Designing a minibinder against a Treponema HPt domain

The site on this HPt domain-containing protein from Treponema posed a problem of mixed chemistry. Its helices carried hydrophobic side chains among small polar residues, many acidic groups and several basic ones. A binder had to cover nonpolar surface without stripping water from charges that it could not pair. All structures and outcomes described here were computed, and none was tested in the laboratory.

The target sequence, possibly one domain of the full protein, was: MYLDKAAAMELVDGDMEIYMSLLETFIEAYEKDEAEIDRLKVLLNASAEAVLSDDVLRENVRKTAHKIKGSSYTVGANILGDSAKNIEKFLVEPSNIKSPANIELLDGFLAKFKENYANTLKEMKAVIA

The starting minibinder, 83 residues long, was: WREFRRFLSRIEGITEQTEADLLGALKIIAFPDEDPTAEDIREQIARLKRAERGMDPDDEEPDAVPRRRVVRAIIRILEQHLQ

In silico complex, binder last:
């Protein structure tokens, strides 16, 4: 389950209206806020090769991963949050940045995040529908 | 933030200060431009706990229950982020 609804219900004391408002806020941020959409697209379309070779792109990807990690955990989207966390942790460690042998590992993290994002949004929209 | 503000507008009796505190808390944990410090999070919790202390925990009127629940929910989410 991409949404841990049981954990989320514990946080909101069983109030589905509060939970749905948090989900709508998440969707609004990443589908209607132009600045957040632009940052998210950079993350979703990033290649490991580009991220490892471009310091500015890498920092933008790290910041975006950090932000969506927080957003994801707020709504009980722990699978998405964990995949964003893996990207962030990879990019803050200098030894990972210096080793081109790590391109495949980072590509895997980026691909998994992209998959998790799509599936998480699908579940959020199903809850709201 | 329009959707959350709209949701809050349907809850009677939320003061402007409590609404601002709820929006501020959610913004720093869900969409931070920079990492919130643990102190930033604790400050938001303290503001919301002051609002909660102003509520009668035994008030079961239909408008009082949702008001109390949303404040408690945001506090719990903030406390989760301290871990």
């Amino acid at each position: 389950m991409y949404l841990d609804k049981a954990a989320a219900m514990e946080l909101v004391d069983g109030d589905m209206e509060i939970y749905m408002s948090l989900l709508e806020t998440f969707i609004e941020a990443y589908e209607k806020d132009e600045a957040e959409i632009d940052r998210l697209k950079v993350l979703l379309n990033a290649s490991a090769e580009a991220v490892l070779s471009d310091d500015v792109l890498r920092e933008n990807v790290r910041k975006t991963a950090h932000k969506i990690k927080g957003s994801s955990y707020t709504v009980g989207a722990n699978i998405l949050g964990d995949s964003a966390k893996n990207i962030e942790k990879f990019l803050v460690e200098p030894s990972n940045i210096k080793s081109p042998a790590n391109i495949e590992l980072l590509d895997g993290f980026l691909a998994k995040f992209k998959e998790n994002y799509a599936n998480t949004l699908k579940e959020m929209k199903a809850v709201i529908a | 933030w329009r959707e959350f503000r709209r949701f809050l507008s349907r809850i009677e009796g939320i003061t402007e200060q409590t609404e601002a505190d709820l929006l501020g808390a959610l913004k720093i944990i869900a969409f931070p431009d920079e990492d919130p410090t643990a102190e930033d999070i604790r400050e938001q919790i303290a503001r919301l706990k002051r609002a909660e202390r102003g509520m009668d925990p035994d008030d079961e009127e239909p408008d009082a229950v949702p008001r109390r629940r949303v404040v408690r929910a945001i506090i719990r989410i903030l406390e989760q982020h301290l871990q």

Each trial was made from the best design so far, called the baseline, and was compared with it. Mutations were carried forward only when the variant ranked higher.

Trial 1 combined F31L and R76K and gave a poorer predicted binder. In the baseline, binder loop residue F31 lay against target T25, A29 and Y30. Binder R76, in helix 4, touched target L11, hydrogen-bonded to the backbone of E10 and formed a salt bridge with D13. The variant could not be placed reliably on the target, and neither mutation could be blamed alone.

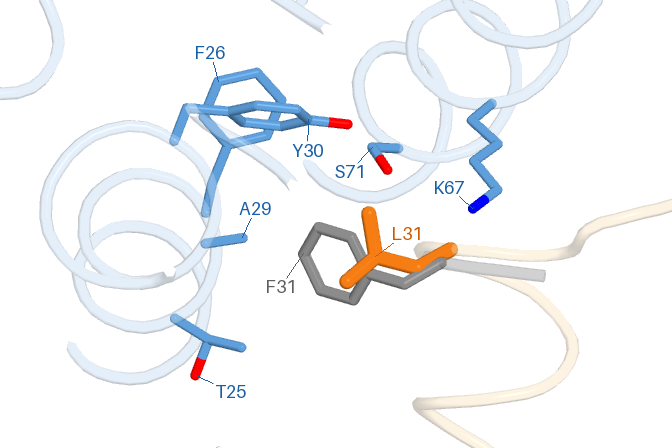
Binder mutation F31L, with the old side chain in gray, the new one in orange, and target T25, F26, A29, Y30, K67 and S71 in blue. Each close-up shows one of several predicted models, with close polar atoms joined by dashes; the description keeps to bonds found in a majority of the models.

Trial 2, F7H, was predicted to be deleterious. F7, in the binder's first helix, had rested on target E17, I18 and S21, whereas the variant had no dependable binding arrangement. Histidine is smaller and more polar than phenylalanine, so it probably made a poorer cover for the nonpolar surface around target I18.

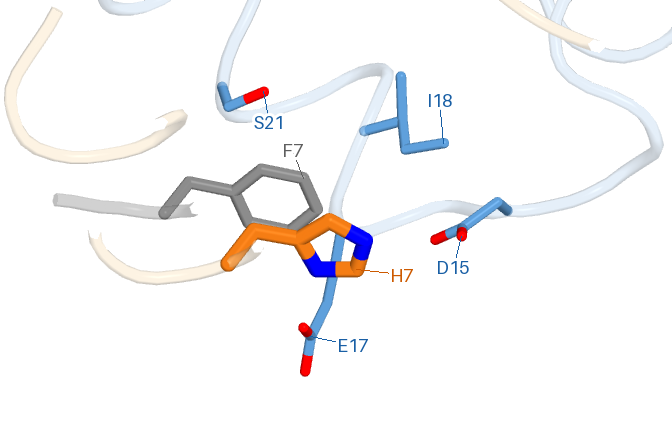
Binder mutation F7H beside target D15, E17, I18 and S21.

Trial 3 made A73M and I77V in helix 4, and computed binding went down. Binder A73 had fitted against target V12 and I18, and binder I77 against target L11 and T74. Methionine may have crowded the first spot, or valine may have underfilled the second, but the variant's placement was too uncertain to tell.

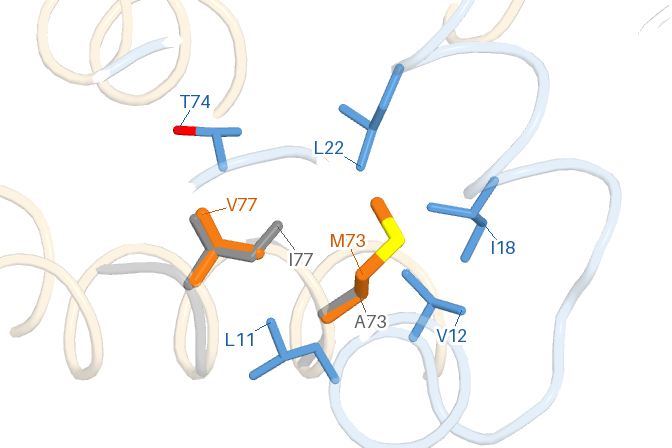
Binder mutations A73M and I77V, overlaid on the earlier design's pose, with target L11, V12, I18, L22 and T74.

Trial 4 paired W1M with D35E and ranked higher. Both loop positions kept their roles: binder M1 made a backbone hydrogen bond to target E28, and binder E35 touched and hydrogen-bonded to target H66. Elsewhere, binder R2 gained a salt bridge with target E28 and binder F4 a backbone hydrogen bond to target T25, while binder I77 left target T74. The binder's N-terminal end may have settled more favorably, though the credit could not be divided. Both mutations entered the baseline.

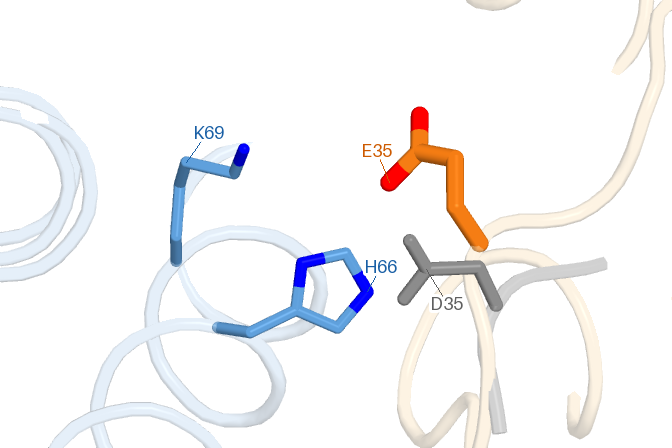
Binder mutation D35E with target H66 and K69.

Trial 5, M1N, ranked lower. Binder N1 lost the backbone hydrogen bond to target E28 and only grazed that residue and T25, while binder R76 lost its packing against target L11. The short, polar asparagine may have seated the end of the chain less securely than methionine.

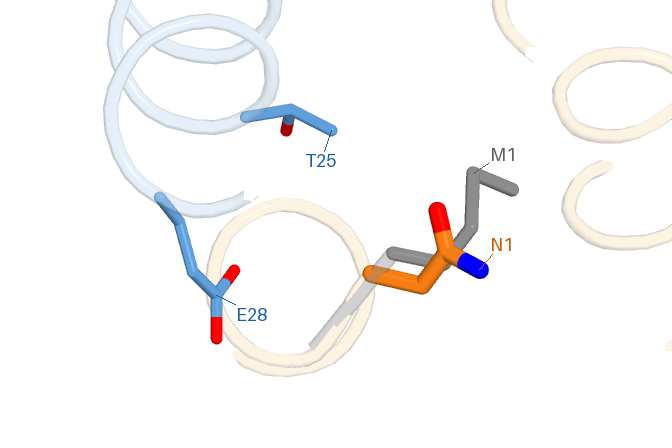
Binder mutation M1N near target T25 and E28.

Trial 6, A30F, gave a far better predicted binder. Binder A30, in helix 2, had touched target T74 and used its backbone to hydrogen-bond to target S71. The phenylalanine lay against target T25, F26 and S71. Its neighbors gained contacts too, binder I29 with target T74 and binder F31 with target E28 and D33. Burying a large ring against another aromatic residue probably outweighed the accompanying losses, which included the bonds that binder R2 and F4 had gained in trial 4. A30F was carried forward.

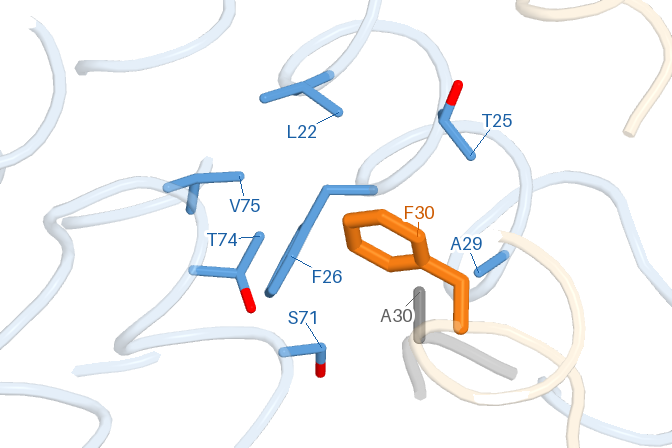
Binder mutation A30F, with the old binder overlaid on the new pose, among target L22, T25, F26, A29, S71, T74 and V75.

Trial 7 introduced F4H and R69P, and computed binding went down sharply. Binder F4 had only brushed target S21 and T25, while binder R69 had lain against target D15 in a salt bridge. No reliable complex emerged for the variant. Proline removed a charge and, lacking a backbone amide hydrogen, may have disturbed helix 4, but a cost from F4H could not be excluded.

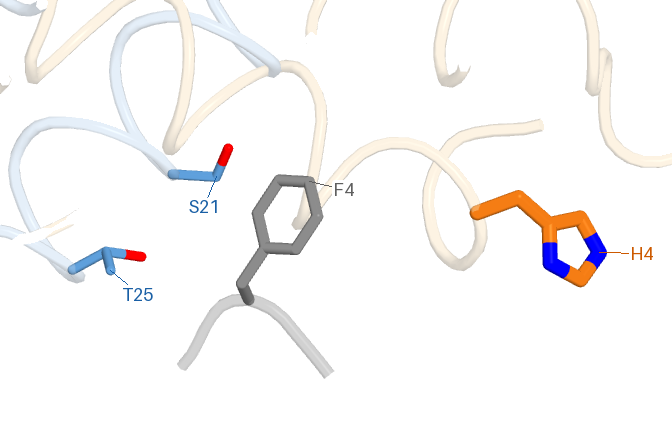
Binder mutation F4H, overlaid on the earlier design's pose, with target S21 and T25.

Trial 8, F7L, was predicted to be strongly deleterious. Where phenylalanine had covered target E17, I18 and S21, leucine found no lasting contact. The binder shifted, and its E3 lost both its packing and its backbone hydrogen bond with target E28. Together with F7H, this suggested that the position needed a broad, largely nonpolar ring, since neither a small polar ring nor a branched hydrocarbon sufficed.

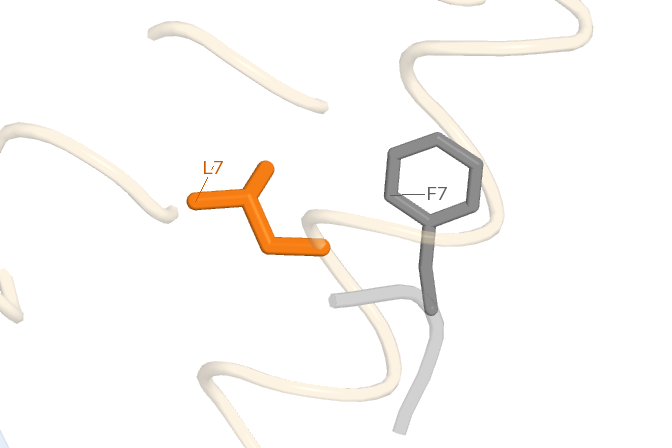
Binder mutation F7L, with the old binder overlaid on the new pose and no target residue near enough to draw.

Trial 9 combined L26I and I74L and was predicted to be beneficial. Before and after, binder position 26 only skimmed target L22 and T25, and binder position 74 only skimmed target L22. Binder F4 gained packing against target S21 and binder I29 against target S71. Binder E3 no longer sat close to the like charge of target E28, and binder E35 lost its hydrogen bond to target H66. The mutated residues' own contacts did not explain the gain, which may have come from repacking within the binder. Both mutations joined the baseline.

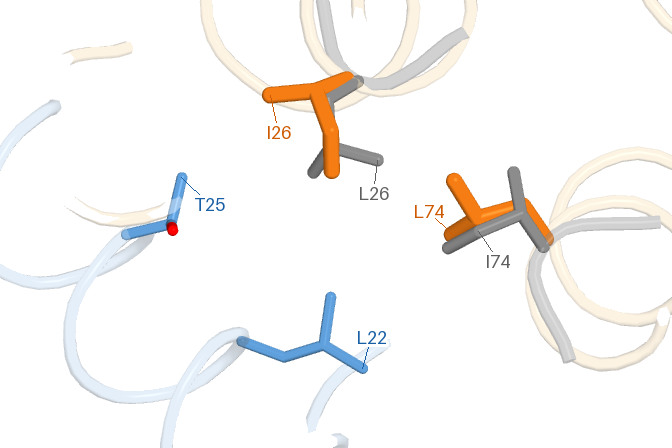
Binder mutations L26I and I74L with target L22 and T25.

Trial 10 made M1H and H81N and gave a poorer predicted binder. Binder H1 kept the backbone hydrogen bond to target E28, and binder E3 gained a salt bridge with target K32. In helix 4, binder H81 had rested on target G70, but asparagine hardly reached G70 or T74. Glycine leaves room for a ring to lie close to a helix, so losing that cover was a plausible cost, though it was not separated from M1H.

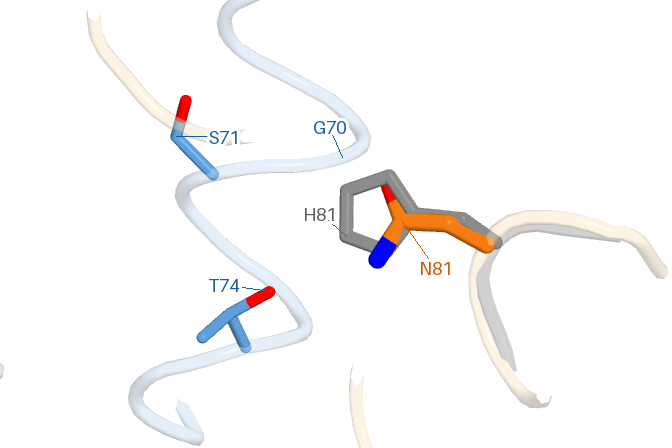
Binder mutation H81N beside target G70, S71 and T74.

Trial 11, E3Q with R76K, was predicted to be neutral, and the baseline stood. Binder Q3 still touched target E24 and E28 and kept the backbone hydrogen bond to E28, without placing a negative charge beside E24. Binder K76 preserved the contact with target L11 and the salt bridge with D13, and added a hydrogen bond to the target backbone at E10. This tolerance made F31L the likelier cause of the decline in trial 1, although the baselines differed.

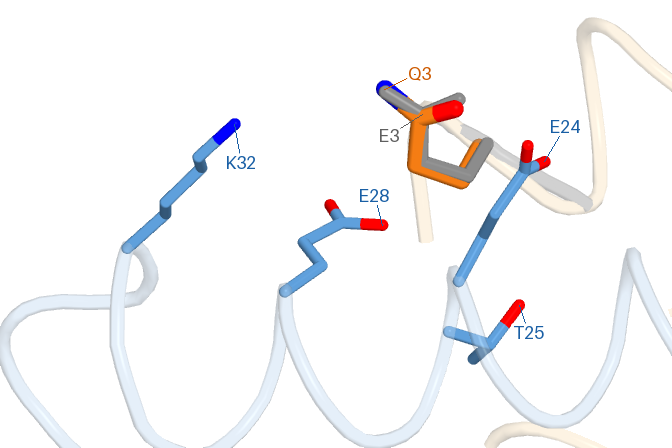
Binder mutation E3Q with target E24, T25, E28 and K32.

Trial 12 paired F30S with R76P and ranked far lower. Binder S30 made only glancing contacts where the ring had covered target T25, F26 and S71. Binder P76 lost the salt bridge with target D13 and scarcely met L11. New hydrogen bonds, from the backbone of binder I29 to target S71 and from binder H81 to target T74, did not compensate. Trial 6 suggested that removing the ring was costly, and a proline within helix 4 may have added to the loss.

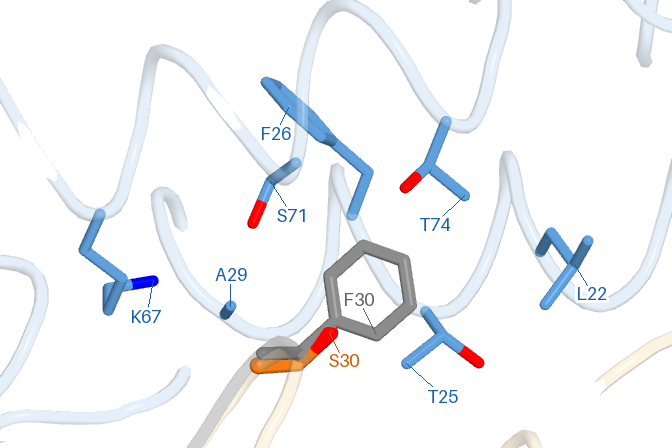
Binder mutation F30S among target L22, T25, F26, A29, K67, S71 and T74.

Trial 13 introduced E16P and H81F, and computed binding was about unchanged. Binder position 16, in helix 2, had no persistent target contact with either side chain. Binder F81 lay on target G70 as histidine had, consistent with either ring serving there. Contacts gained elsewhere, including a salt bridge from binder E3 to target K32, brought no net advantage, and neither mutation was kept.

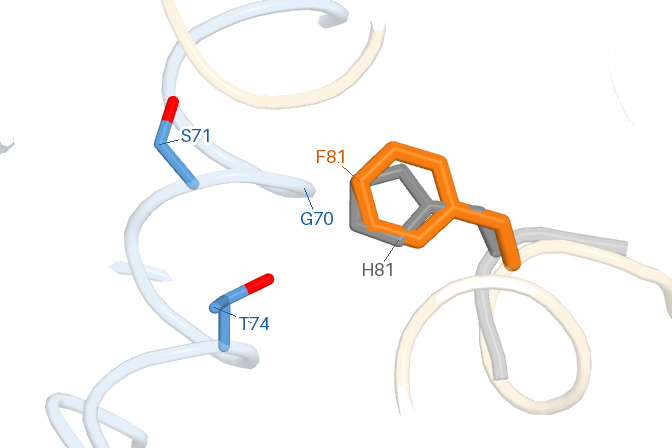
Binder mutation H81F near target G70, S71 and T74.

Trial 14, R76L, ranked about level with the baseline and was not retained. Leucine kept the packing against target L11 but gave up the salt bridge with target D13. The nonpolar part of the arginine therefore seemed to matter more than its charge, perhaps because ion pairs near solvent gain little over their interactions with water.

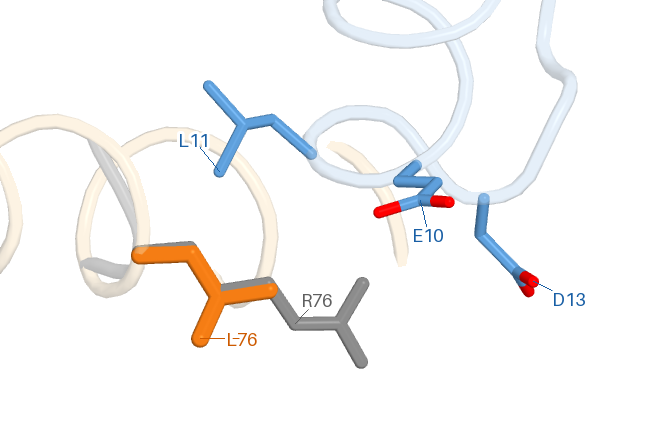
Binder mutation R76L with target E10, L11 and D13.

Trial 15 combined M1N and E3W and gave a far poorer predicted binder. Binder W3 touched target E24 but lost both the packing and the backbone hydrogen bond with target E28. Binder N1 kept its own backbone bond to E28 this time, so asparagine did not always break it. M1N had already been unfavorable alone, and the bulky tryptophan may have deepened the loss by unseating the start of helix 1.

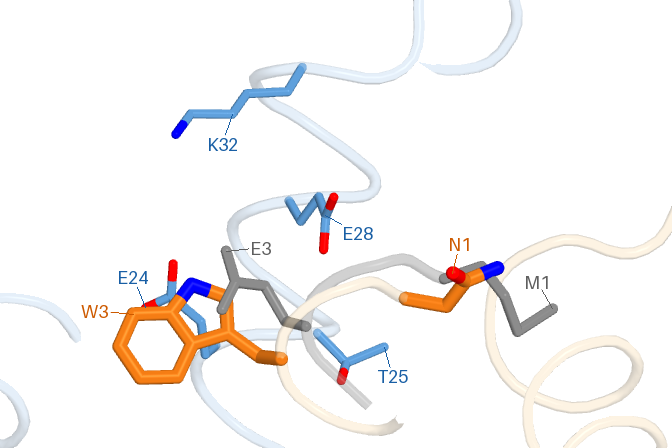
Binder mutations E3W and M1N beside target E24, T25, E28 and K32.

Trial 16, E3K with F7Y, was predicted to be neutral, leaving the baseline in place. Binder K3 retained the packing against target E24 and E28 and the backbone hydrogen bond to E28, while binder Y7 covered target E17, I18 and S21 as phenylalanine had. Unless opposing effects cancelled, charge mattered little at position 3, and position 7 accepted a hydroxyl on its six-membered ring.

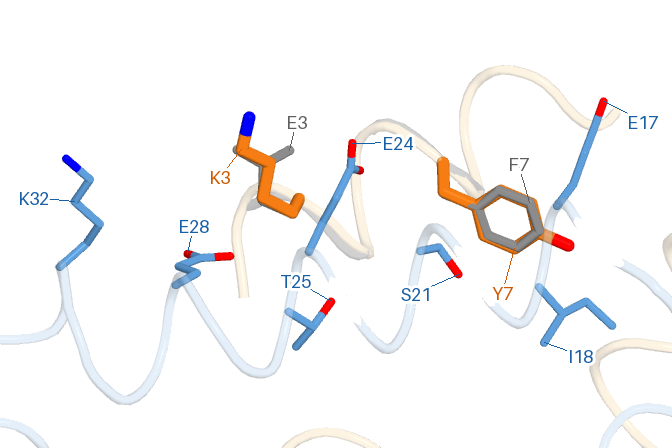
Binder mutations E3K and F7Y with target E17, I18, S21, E24, T25, E28 and K32.

The best design overall came from trial 9. It carried W1M, L26I, A30F, D35E and I74L, had a confidently modelled interface, and was a far better predicted binder than the start.

Its sequence was: MREFRRFLSRIEGITEQTEADLLGAIKIIFFPDEEPTAEDIREQIARLKRAERGMDPDDEEPDAVPRRRVVRALIRILEQHLQ

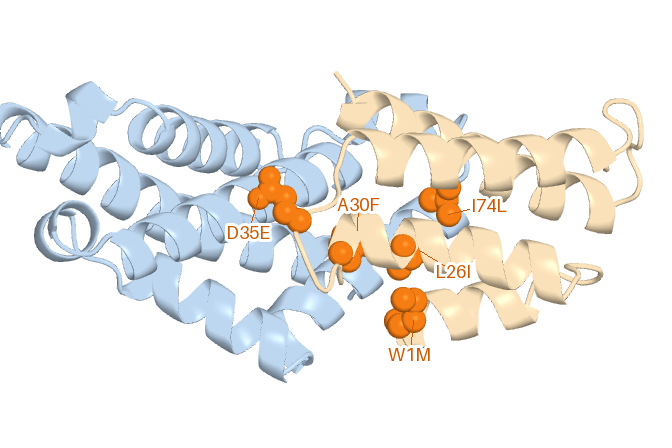
The whole final complex, with the target in pale blue, the binder in pale orange and the side chains that differ from the start as orange spheres.

Against this target, the predictions favored aromatic packing above all: phenylalanine at binder position 30, against target T25, F26 and S71, and phenylalanine or probably tyrosine at binder position 7, against target E17, I18 and S21. Paired mutations gave weaker support for keeping binder F31 on target T25 and A29, a ring at binder position 81 over target G70, and the small A73 and larger I77 of the binder on the nonpolar patch around target L11, V12 and I18. Binder I26 and L74 were favored as a pair, as were M1 and E35.

Among polar contacts, the predictions favored backbone hydrogen bonds from the binder's first three residues to target E28, with a long, flexible side chain at position 3. Charge appeared dispensable there and at binder position 76, where reaching target L11 seemed enough. The salt bridges from binder R69 to target D15 and from binder E35 to target R62 were never tested alone. The binder changes to avoid were histidine or leucine at 7 and asparagine at 1, along with a small side chain at 30 and, less certainly, tryptophan at 3 or proline in helix 4.